# Design review: a minibinder against a haloacid dehalogenase

The starting design was a 79-residue minibinder that laid two helices against a haloacid dehalogenase from Fastidiosibacteraceae.

Target sequence: MIYIHPKTQALIFDCDGTIADTMVIHNEAWHTIAQRYRFNLSPDELAHYNGIPTLQILQMLTTSEDKKRFDLHKMVHEKENLAEEKMDRVIAIQPVLDLINRYHQKLPMVVISGGMRRNVVKTLEALDIASHFEFIITADDDHPTKDTPEAFTLIADRLGVDHDKCHVFEDGKPGLINAVKANMMVTDIRTFYP

Starting binder: MATREEREEEREERLEILEERFEVLDDILEEGIEIFQKELENADEESEEKIVKAYNRFMFLANVAAANLLEEYEEVEEE

Structure prediction before any mutation:
């Protein structure tokens, strides 16, 4: 069971790897794209960029010569389509789903994800929790990425909640570091994995 | 064998102790979080990773402690 400090006034969730057990699906999609376009991609690099939007990851992984040959936006769509094809059975990370259902209508809840809106919304609908959130932030939105603390502080400001009364749930290093830098309580969901 | 009244008094005393332990847990959580956040303000890139790792371990231990307290609380409620 995930414990929440009584001072907490808002909950902020990552989606993939935090709410939904979907990281294998995304890693498989990345592997396929890396093979199609013949660029190197190690598991350590994927872990390093966990939570960063697909387009930014591709920009960091491709050379100037690759960018002359590749349409990065097309690669984003291909990667996201591959992931979507395998989301016919979304499995929740149960301690997080239990937490969301426990605080539904008691605390405001928000999703922030590096994924595309189509996939994030499909995931939340499959788990019957899409309506539980005040708003959902995705890679489609004009919002700071999780490699800055502003990704989190702007959410708190929009909610009208003090930063130190927000609790962030994440499985990716950029989000974990920057949520702490945002002066928020943070839980690494990987400590609750089976 | 304890009377019904004696069992209810013992139950109430156990609940009070558990509530005090939750208050201690909450104080430890708040103090610990503040320390880690302050250390992170002064950290270089290498230190950031170590501080966040320590923070994650601290938060995990707090969750273990909270889970144990919740189990005890639920057991008392069921008696």
């Amino acid at each position: 069971m995930i414990y929440i400090h009584p001072k907490t006034q808002a909950l902020i969730f990552d989606c993939d790897g935090t709410i939904a057990d979907t990281m294998v699906i995304h890693n498989e999609a990345w592997h396929t794209i890396a093979q199609r376009y013949r660029f190197n991609l190690s598991p350590d690099e994927l872990a390093h960029y966990n939570g960063i939007p697909t387009l930014q990851i591709l920009q960091m992984l491709t050379t100037s010569e690759d960018k002359k040959r590749f349409d990065l936006h097309k690669m984003v769509h291909e990667k996201e389509n591959l992931a979507e094809e395998k989301m016919d059975r979304v499995i929740a990370i149960q301690p997080v789903l239990d937490l969301i259902n426990r605080y539904h209508q008691k605390l405001p809840m928000v999703v922030i994800s590096g994924g595309m809106r189509r996939n994030v919304v499909k995931t939340l609908e499959a788990l019957d929790i899409a309506s539980h959130f005040e708003f959902i932030i995705t890679a489609d939105d004009d919002h700071p990425t999780k490699d800055t603390p502003e990704a989190f502080t702007l959410i708190a400001d929009r909610l009208g909640v003090d930063h130190d009364k927000c609790h962030v749930f994440e499985d990716g290093k950029p989000g974990l570091i920057n949520a702490v830098k945002a002066n928020m309580m943070v839980t690494d969901i990987r400590t609750f994995y089976p | 064998m304890a009377t019904r009244e004696e069992r209810e008094e013992e139950r109430e005393e156990r609940l009070e102790i558990l509530e005090e332990r939750f208050e201690v847990l909450d104080d430890i959580l708040e103090e610990g979080i503040e320390i880690f956040q302050k250390e992170l303000e002064n950290a270089d890139e290498e230190s950031e990773e170590k501080i966040v790792k320590a923070y994650n371990r601290f938060m995990f231990l707090a969750n273990v402690a909270a889970a144990n307290l919740l189990e005890e609380y639920e057991e008392v409620e069921e008696e």

Helix 1 ran from the target's N-terminal residues Y3 to K7 across to its V180 to M185 stretch. Helix 2 returned from target K173 and I177, past V186 and D188, to M1.

Every structure described here, and every gain, loss or tie, was computed rather than measured. Each variant was compared with its parent sequence, the best design up to that point. Mutations always refer to the binder.

## 1. I33W/E48Q/Y55F/F60A

Binder I33 touched target M185, E48 formed a salt bridge with target K181, Y55 hydrogen-bonded to the target's V186 backbone, and F60 met target T191. The variant ranked worse. It could not be placed reliably, though added bulk at 33 or the missing charge and hydroxyl may have contributed.

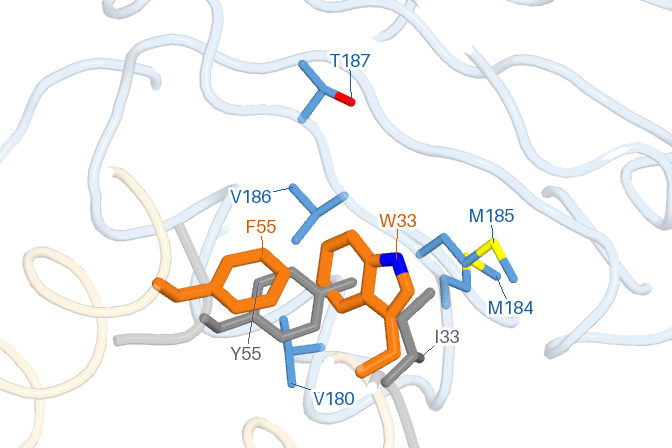
I33W and Y55F near target V180, M185 and V186, with old side chains gray, new ones orange and target residues blue. Only one of the repeated predictions is pictured each time, with dashes for its possible hydrogen bonds; the text counts only contacts that most of the models share.

## 2. E30H

Binder E30 formed a salt bridge with target K7. Histidine scored far below the parent sequence. No dependable pose emerged, but the result suggested that a negative charge mattered here.

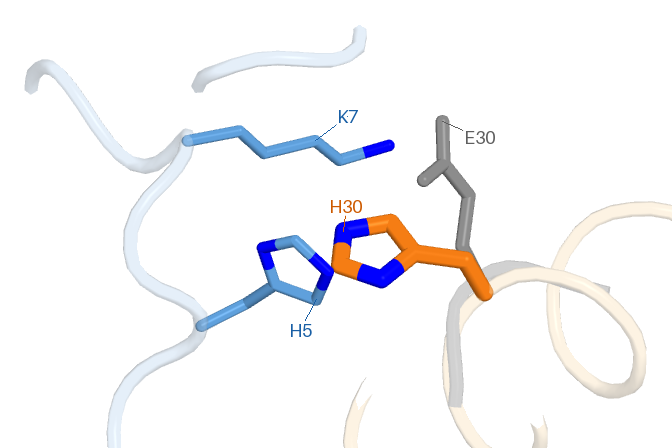
E30H, overlaid on the earlier pose, beside target H5 and K7.

## 3. D26Q/Q37I/L40I/E49D

Binder D26 hydrogen-bonded to target Y3, and Q37 to the target's M184 backbone. L40 rested against target V180 and K181, while E49 paired with target K173. Predicted affinity was far lower. The placement was uncertain, so contacts could not explain the loss.

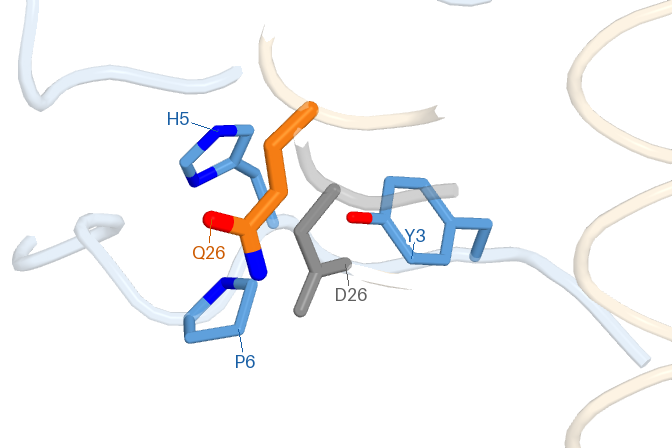
D26Q beside target Y3, H5 and P6.

## 4. F60Y

Binder F60 lay against target T191. Tyrosine ranked about level and was not kept. Its ring made the same contact, and the hydroxyl apparently added little.

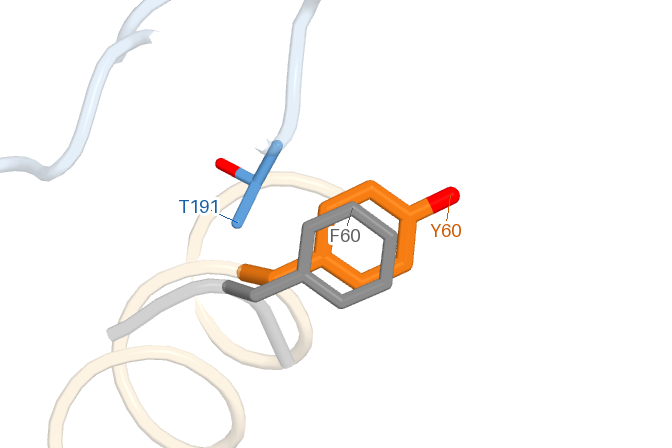
F60Y beside target T191.

## 5. E30D

This mutation shortened the acid that paired with target K7. It scored above the starting design and became the parent sequence. D30 kept the salt bridge and added a hydrogen bond to target H5, which binder L29 now also touched. The shorter side chain probably positioned its carboxylate to serve both partners.

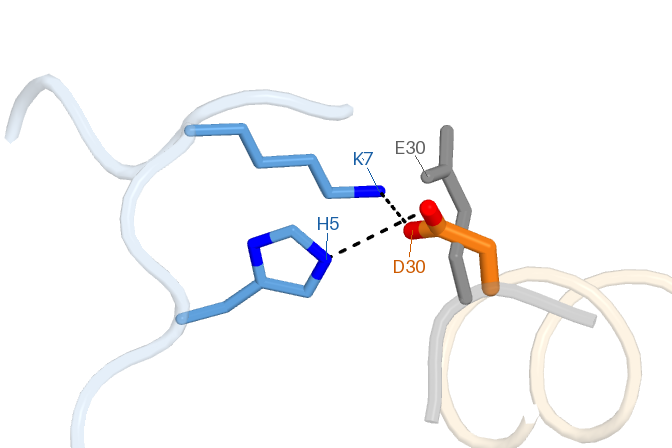
E30D beside target H5 and K7.

## 6. I33R/Q37K

Binder I33 now only grazed target M185, while Q37 hydrogen-bonded to target N183 and the M184 backbone. The pair ranked better and was carried forward.

In a shifted pose, R33 formed a salt bridge with target D164 and hydrogen-bonded to N183, and K37 lay along target K181 and N183. Binder F22, L25 and D26 lost contacts with target Y3. Arginine's reach into a polar patch plausibly outweighed those losses, although neither mutation was tested alone.

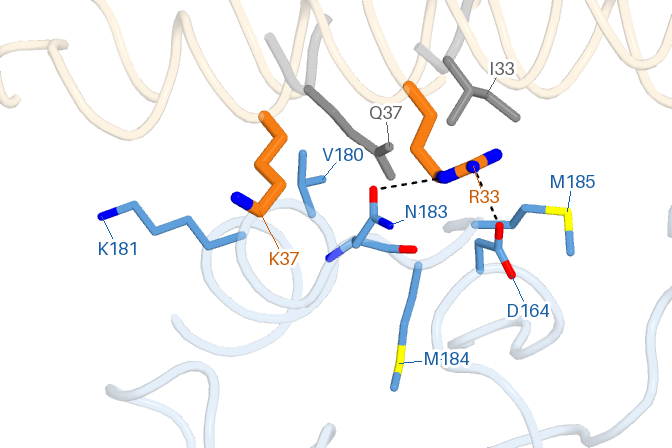
I33R and Q37K near target D164, K181, N183 and M184.

## 7. E41D/N56V

Binder E41 skimmed target K181, and N56 hydrogen-bonded to the target's D188 backbone. Predicted affinity was lower. D41 stayed marginal, and V56 touched target D188 without the hydrogen bond, a possible cause. Binder R33 also lost its salt bridge.

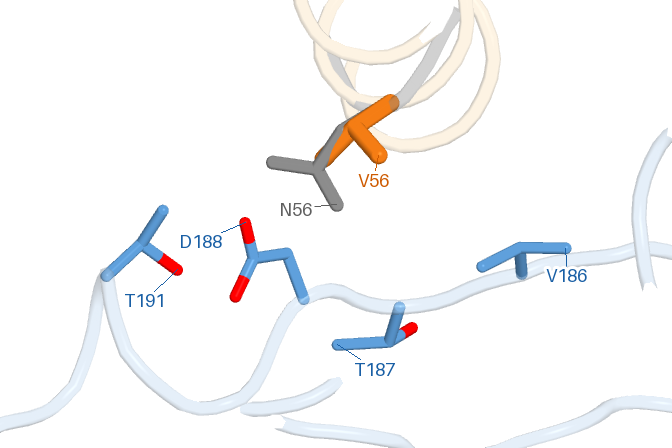
N56V near target V186, D188 and T191.

## 8. A66G/L70Q

Binder A66 touched target H5 and P6, and L70 also met that proline. The ranking was essentially unchanged, so the parent sequence stayed. G66 made little contact, Q70 still reached target P6, and binder N63 gained a hydrogen bond to the target's H5 backbone. Small gains and losses may have cancelled.

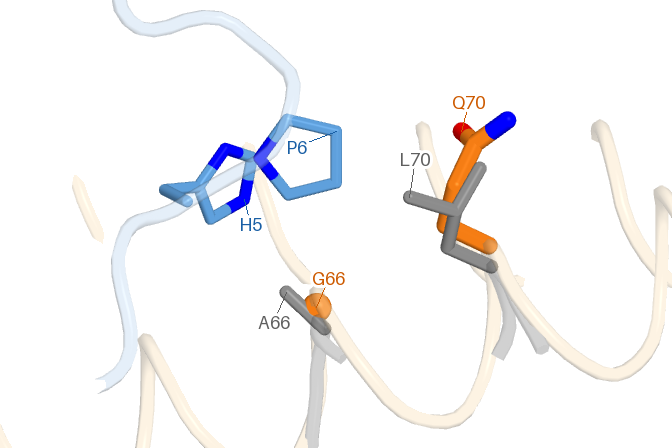
A66G and L70Q beside target H5 and P6.

## 9. E41Q/N63F

Binder E41 sat at the edge of target K181, while N63 hydrogen-bonded to the target's Y3 backbone. This variant scored below the parent sequence. Q41 had no lasting contact, and F63 extended to target H167 and M185 but gave up the bond. Wider packing perhaps failed to compensate for leaving a backbone group unpaired.

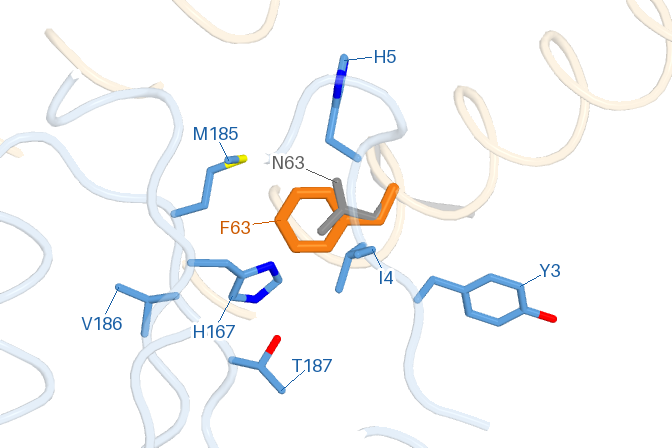
N63F among target Y3, I4, H5, H167 and M185.

## 10. E45M/A66Y

Binder E45 hydrogen-bonded to target H48, and A66 sat against target H5 and P6. The combination ranked worse. Y66 gained a hydrogen bond to target H5, but M45 scarcely reached the target and binder R33 loosened from target N183 and M184. The lost polar contacts or the larger ring could have been responsible.

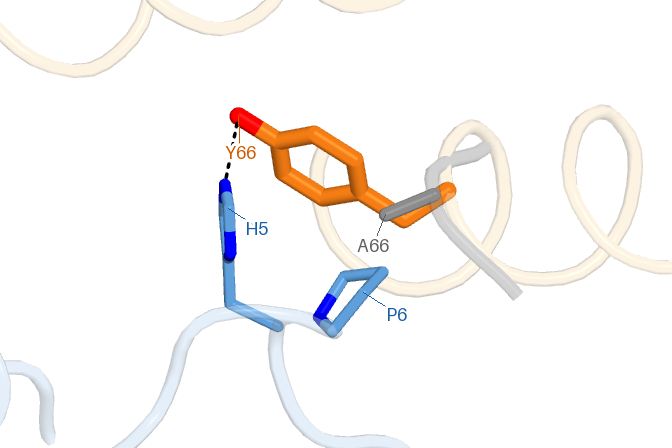
A66Y beside target H5 and P6.

## 11. F22L/E48K/N56V/M59S

Binder F22 brushed target P6, while E48, N56 and M59 contacted target I177, D188 and M185, respectively. The variant scored far below the parent sequence. L22 had no stable partner, K48 sat near the like-charged target K181, V56 lacked asparagine's hydrogen bond, and S59 made only faint contact. Repulsion and thinner packing probably added up.

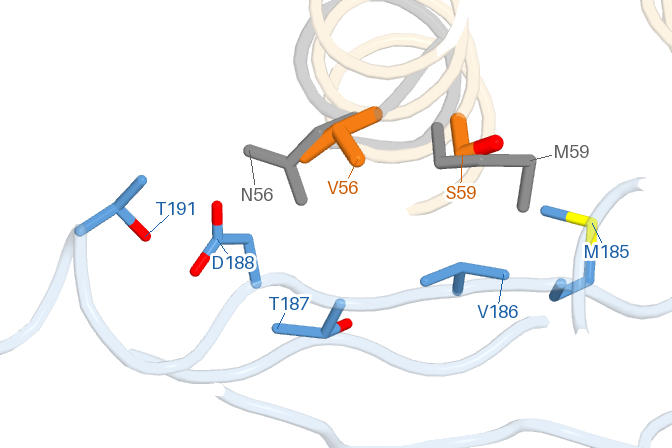
N56V and M59S near target M185, V186 and D188.

## 12. E48I/N56V

Binder E48 leaned on target I177, and N56 bonded to the target's D188 backbone. Predicted affinity came out lower. I48 preserved its contact, but V56 hardly met the target and binder R33 lost contacts. Every variant containing N56V had fallen behind, which implicated the mutation without isolating it.

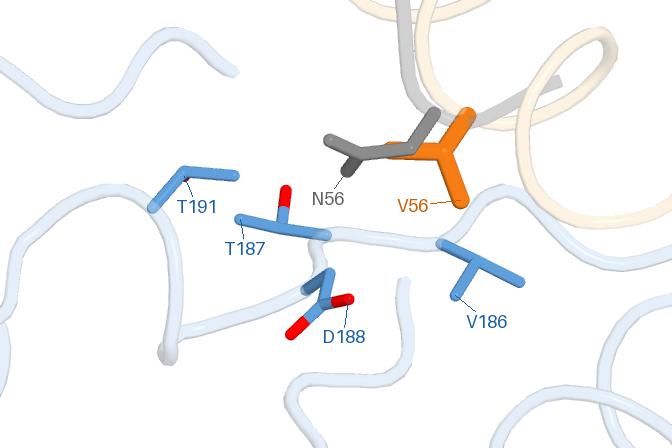
N56V alongside target V186, T187 and D188.

## 13. D26N/M59R/A66G/A67L

Binder D26 engaged target H5 and K7, M59 touched target M185, and A66 and A67 covered target Y3, H5 and P6. The set ranked better and became the parent sequence.

The pose shifted, bringing binder F22, L25 and L29 onto target Y3. N26 hydrogen-bonded to that tyrosine, which G66 only grazed. R59 bonded to the target's V186 backbone, and L67 reached target M1. Enclosing the tyrosine may have helped, but the credit belonged to the set as a whole.

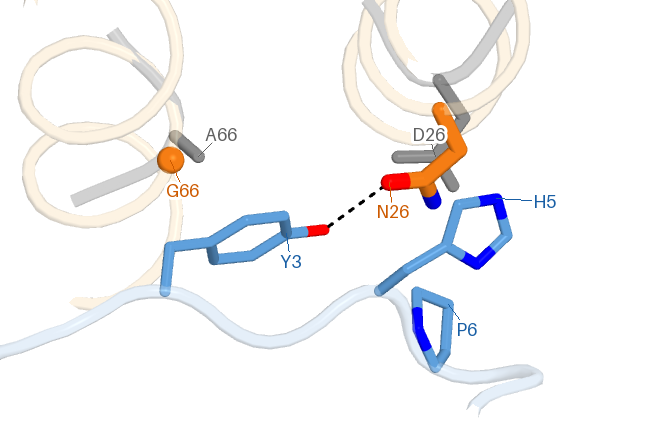
D26N and A66G near target Y3, H5 and P6, with the old binder overlaid on the new pose.

## 14. L25W/R33N/K37E/E48V

Binder L25 touched target Y3, R33 spanned target D164 and N183 to M185, K37 lay across target V180, K181 and N183, and E48 met target I177. The variant ranked far worse. Without a reliable pose the cause remained unclear, though removing both long basic side chains was a candidate.

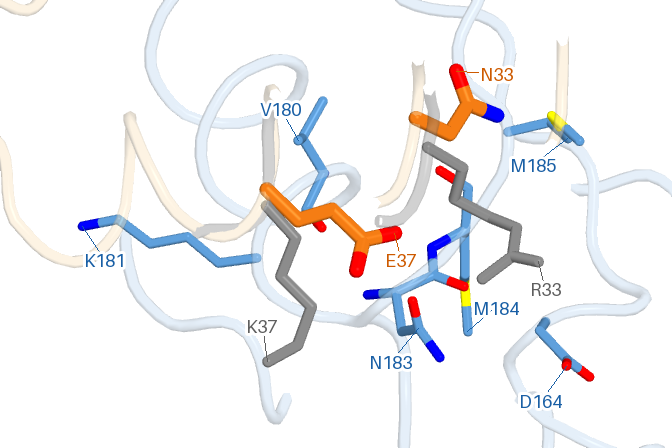
R33N and K37E, overlaid on the earlier pose, near target D164, K181 and N183.

## 15. L29V/D30T

Binder L29 bridged target Y3, H5 and M185, and D30 hydrogen-bonded to the same histidine. Predicted affinity was much lower. V29 only brushed target M185, T30 held no consistent contact, and binder N26 lost its bond to target Y3. Valine seemed too short, and threonine a poor substitute for the carboxylate.

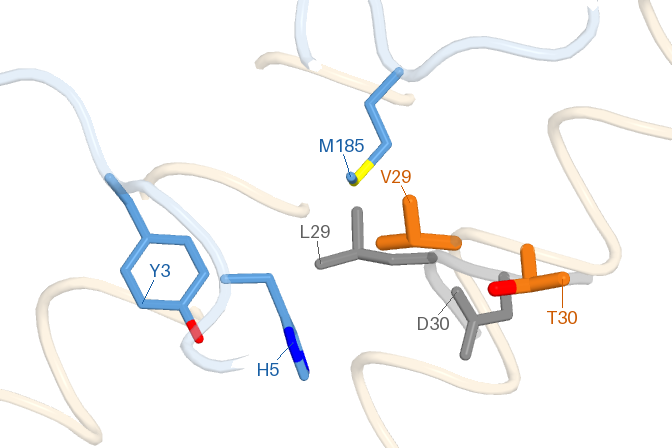
L29V and D30T near target Y3, H5 and M185.

## 16. K37I/Y55D/R59Q/L67A

Binder K37 covered target V180, K181 and N183, Y55 and R59 bonded to the target's V186 backbone, and L67 touched target M1. This set scored far below the parent sequence. The pose moved, leaving I37, D55, Q59 and A67 against target N183, V180, M185 and Y3, respectively. Losing the aromatic ring and the backbone bonds probably contributed.

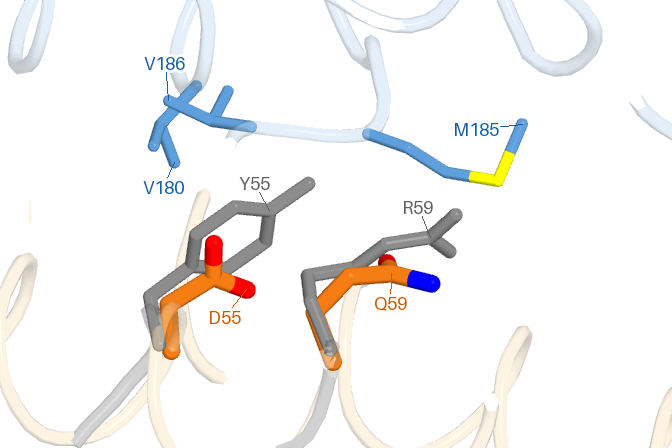
Y55D and R59Q near target V180, M185 and V186, with the old binder overlaid on the new pose.

## 17. E41D/V52L

Binder E41 had slight contact with target K181, and V52 rested on target L176 and I177. Predicted affinity was higher, and both mutations were kept. D41 remained peripheral, L52 met the same hydrophobic pair, and binder K37 gained a hydrogen bond to the target's K181 backbone. Leucine may have filled the space better, although its effect was not separated from that of E41D.

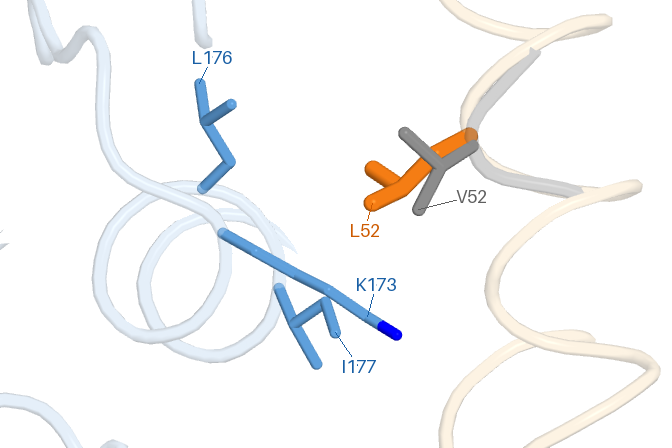
V52L near target K173, L176 and I177.

## The final design

Variant 17 was the best overall. It ranked far better than the start, had a confidently predicted interface, and carried D26N/E30D/I33R/Q37K/E41D/V52L/M59R/A66G/A67L.

Final binder: MATREEREEEREERLEILEERFEVLNDILDEGREIFKKELDNADEESEEKILKAYNRFRFLANVAGLNLLEEYEEVEEE

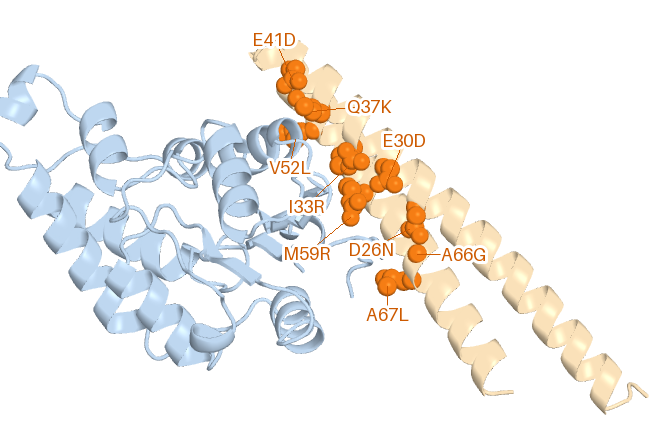
The final complex, with the target pale blue, the binder pale orange and side chains that differ from the start as orange spheres.

## What the predictions favored

On helix 1, the predictions favored hydrophobic residues at 22, 25 and 29 around target Y3, with a short hydrogen-bonding residue at 26. Aspartate at 30, facing target H5, was the only gain isolated by a single mutation. Long basic side chains at 33 and 37 suited the patch around target D164 and N183.

On helix 2, they favored leucine at 52 against target L176 and I177. Tyrosine at 55 and arginine at 59 paired with the target's V186 backbone, asparagine at 56 with target D188, and asparagine at 63 with the target's N-terminal backbone. Positions 60 and 70 tolerated tyrosine and glutamine, respectively.

Removing the acid at 30 was the clearest change to avoid. Combined mutations also argued against shortening 29, 33 or 55, making 56 or 63 hydrophobic, adding bulk at 66, or placing a positive charge at 48 near target K181.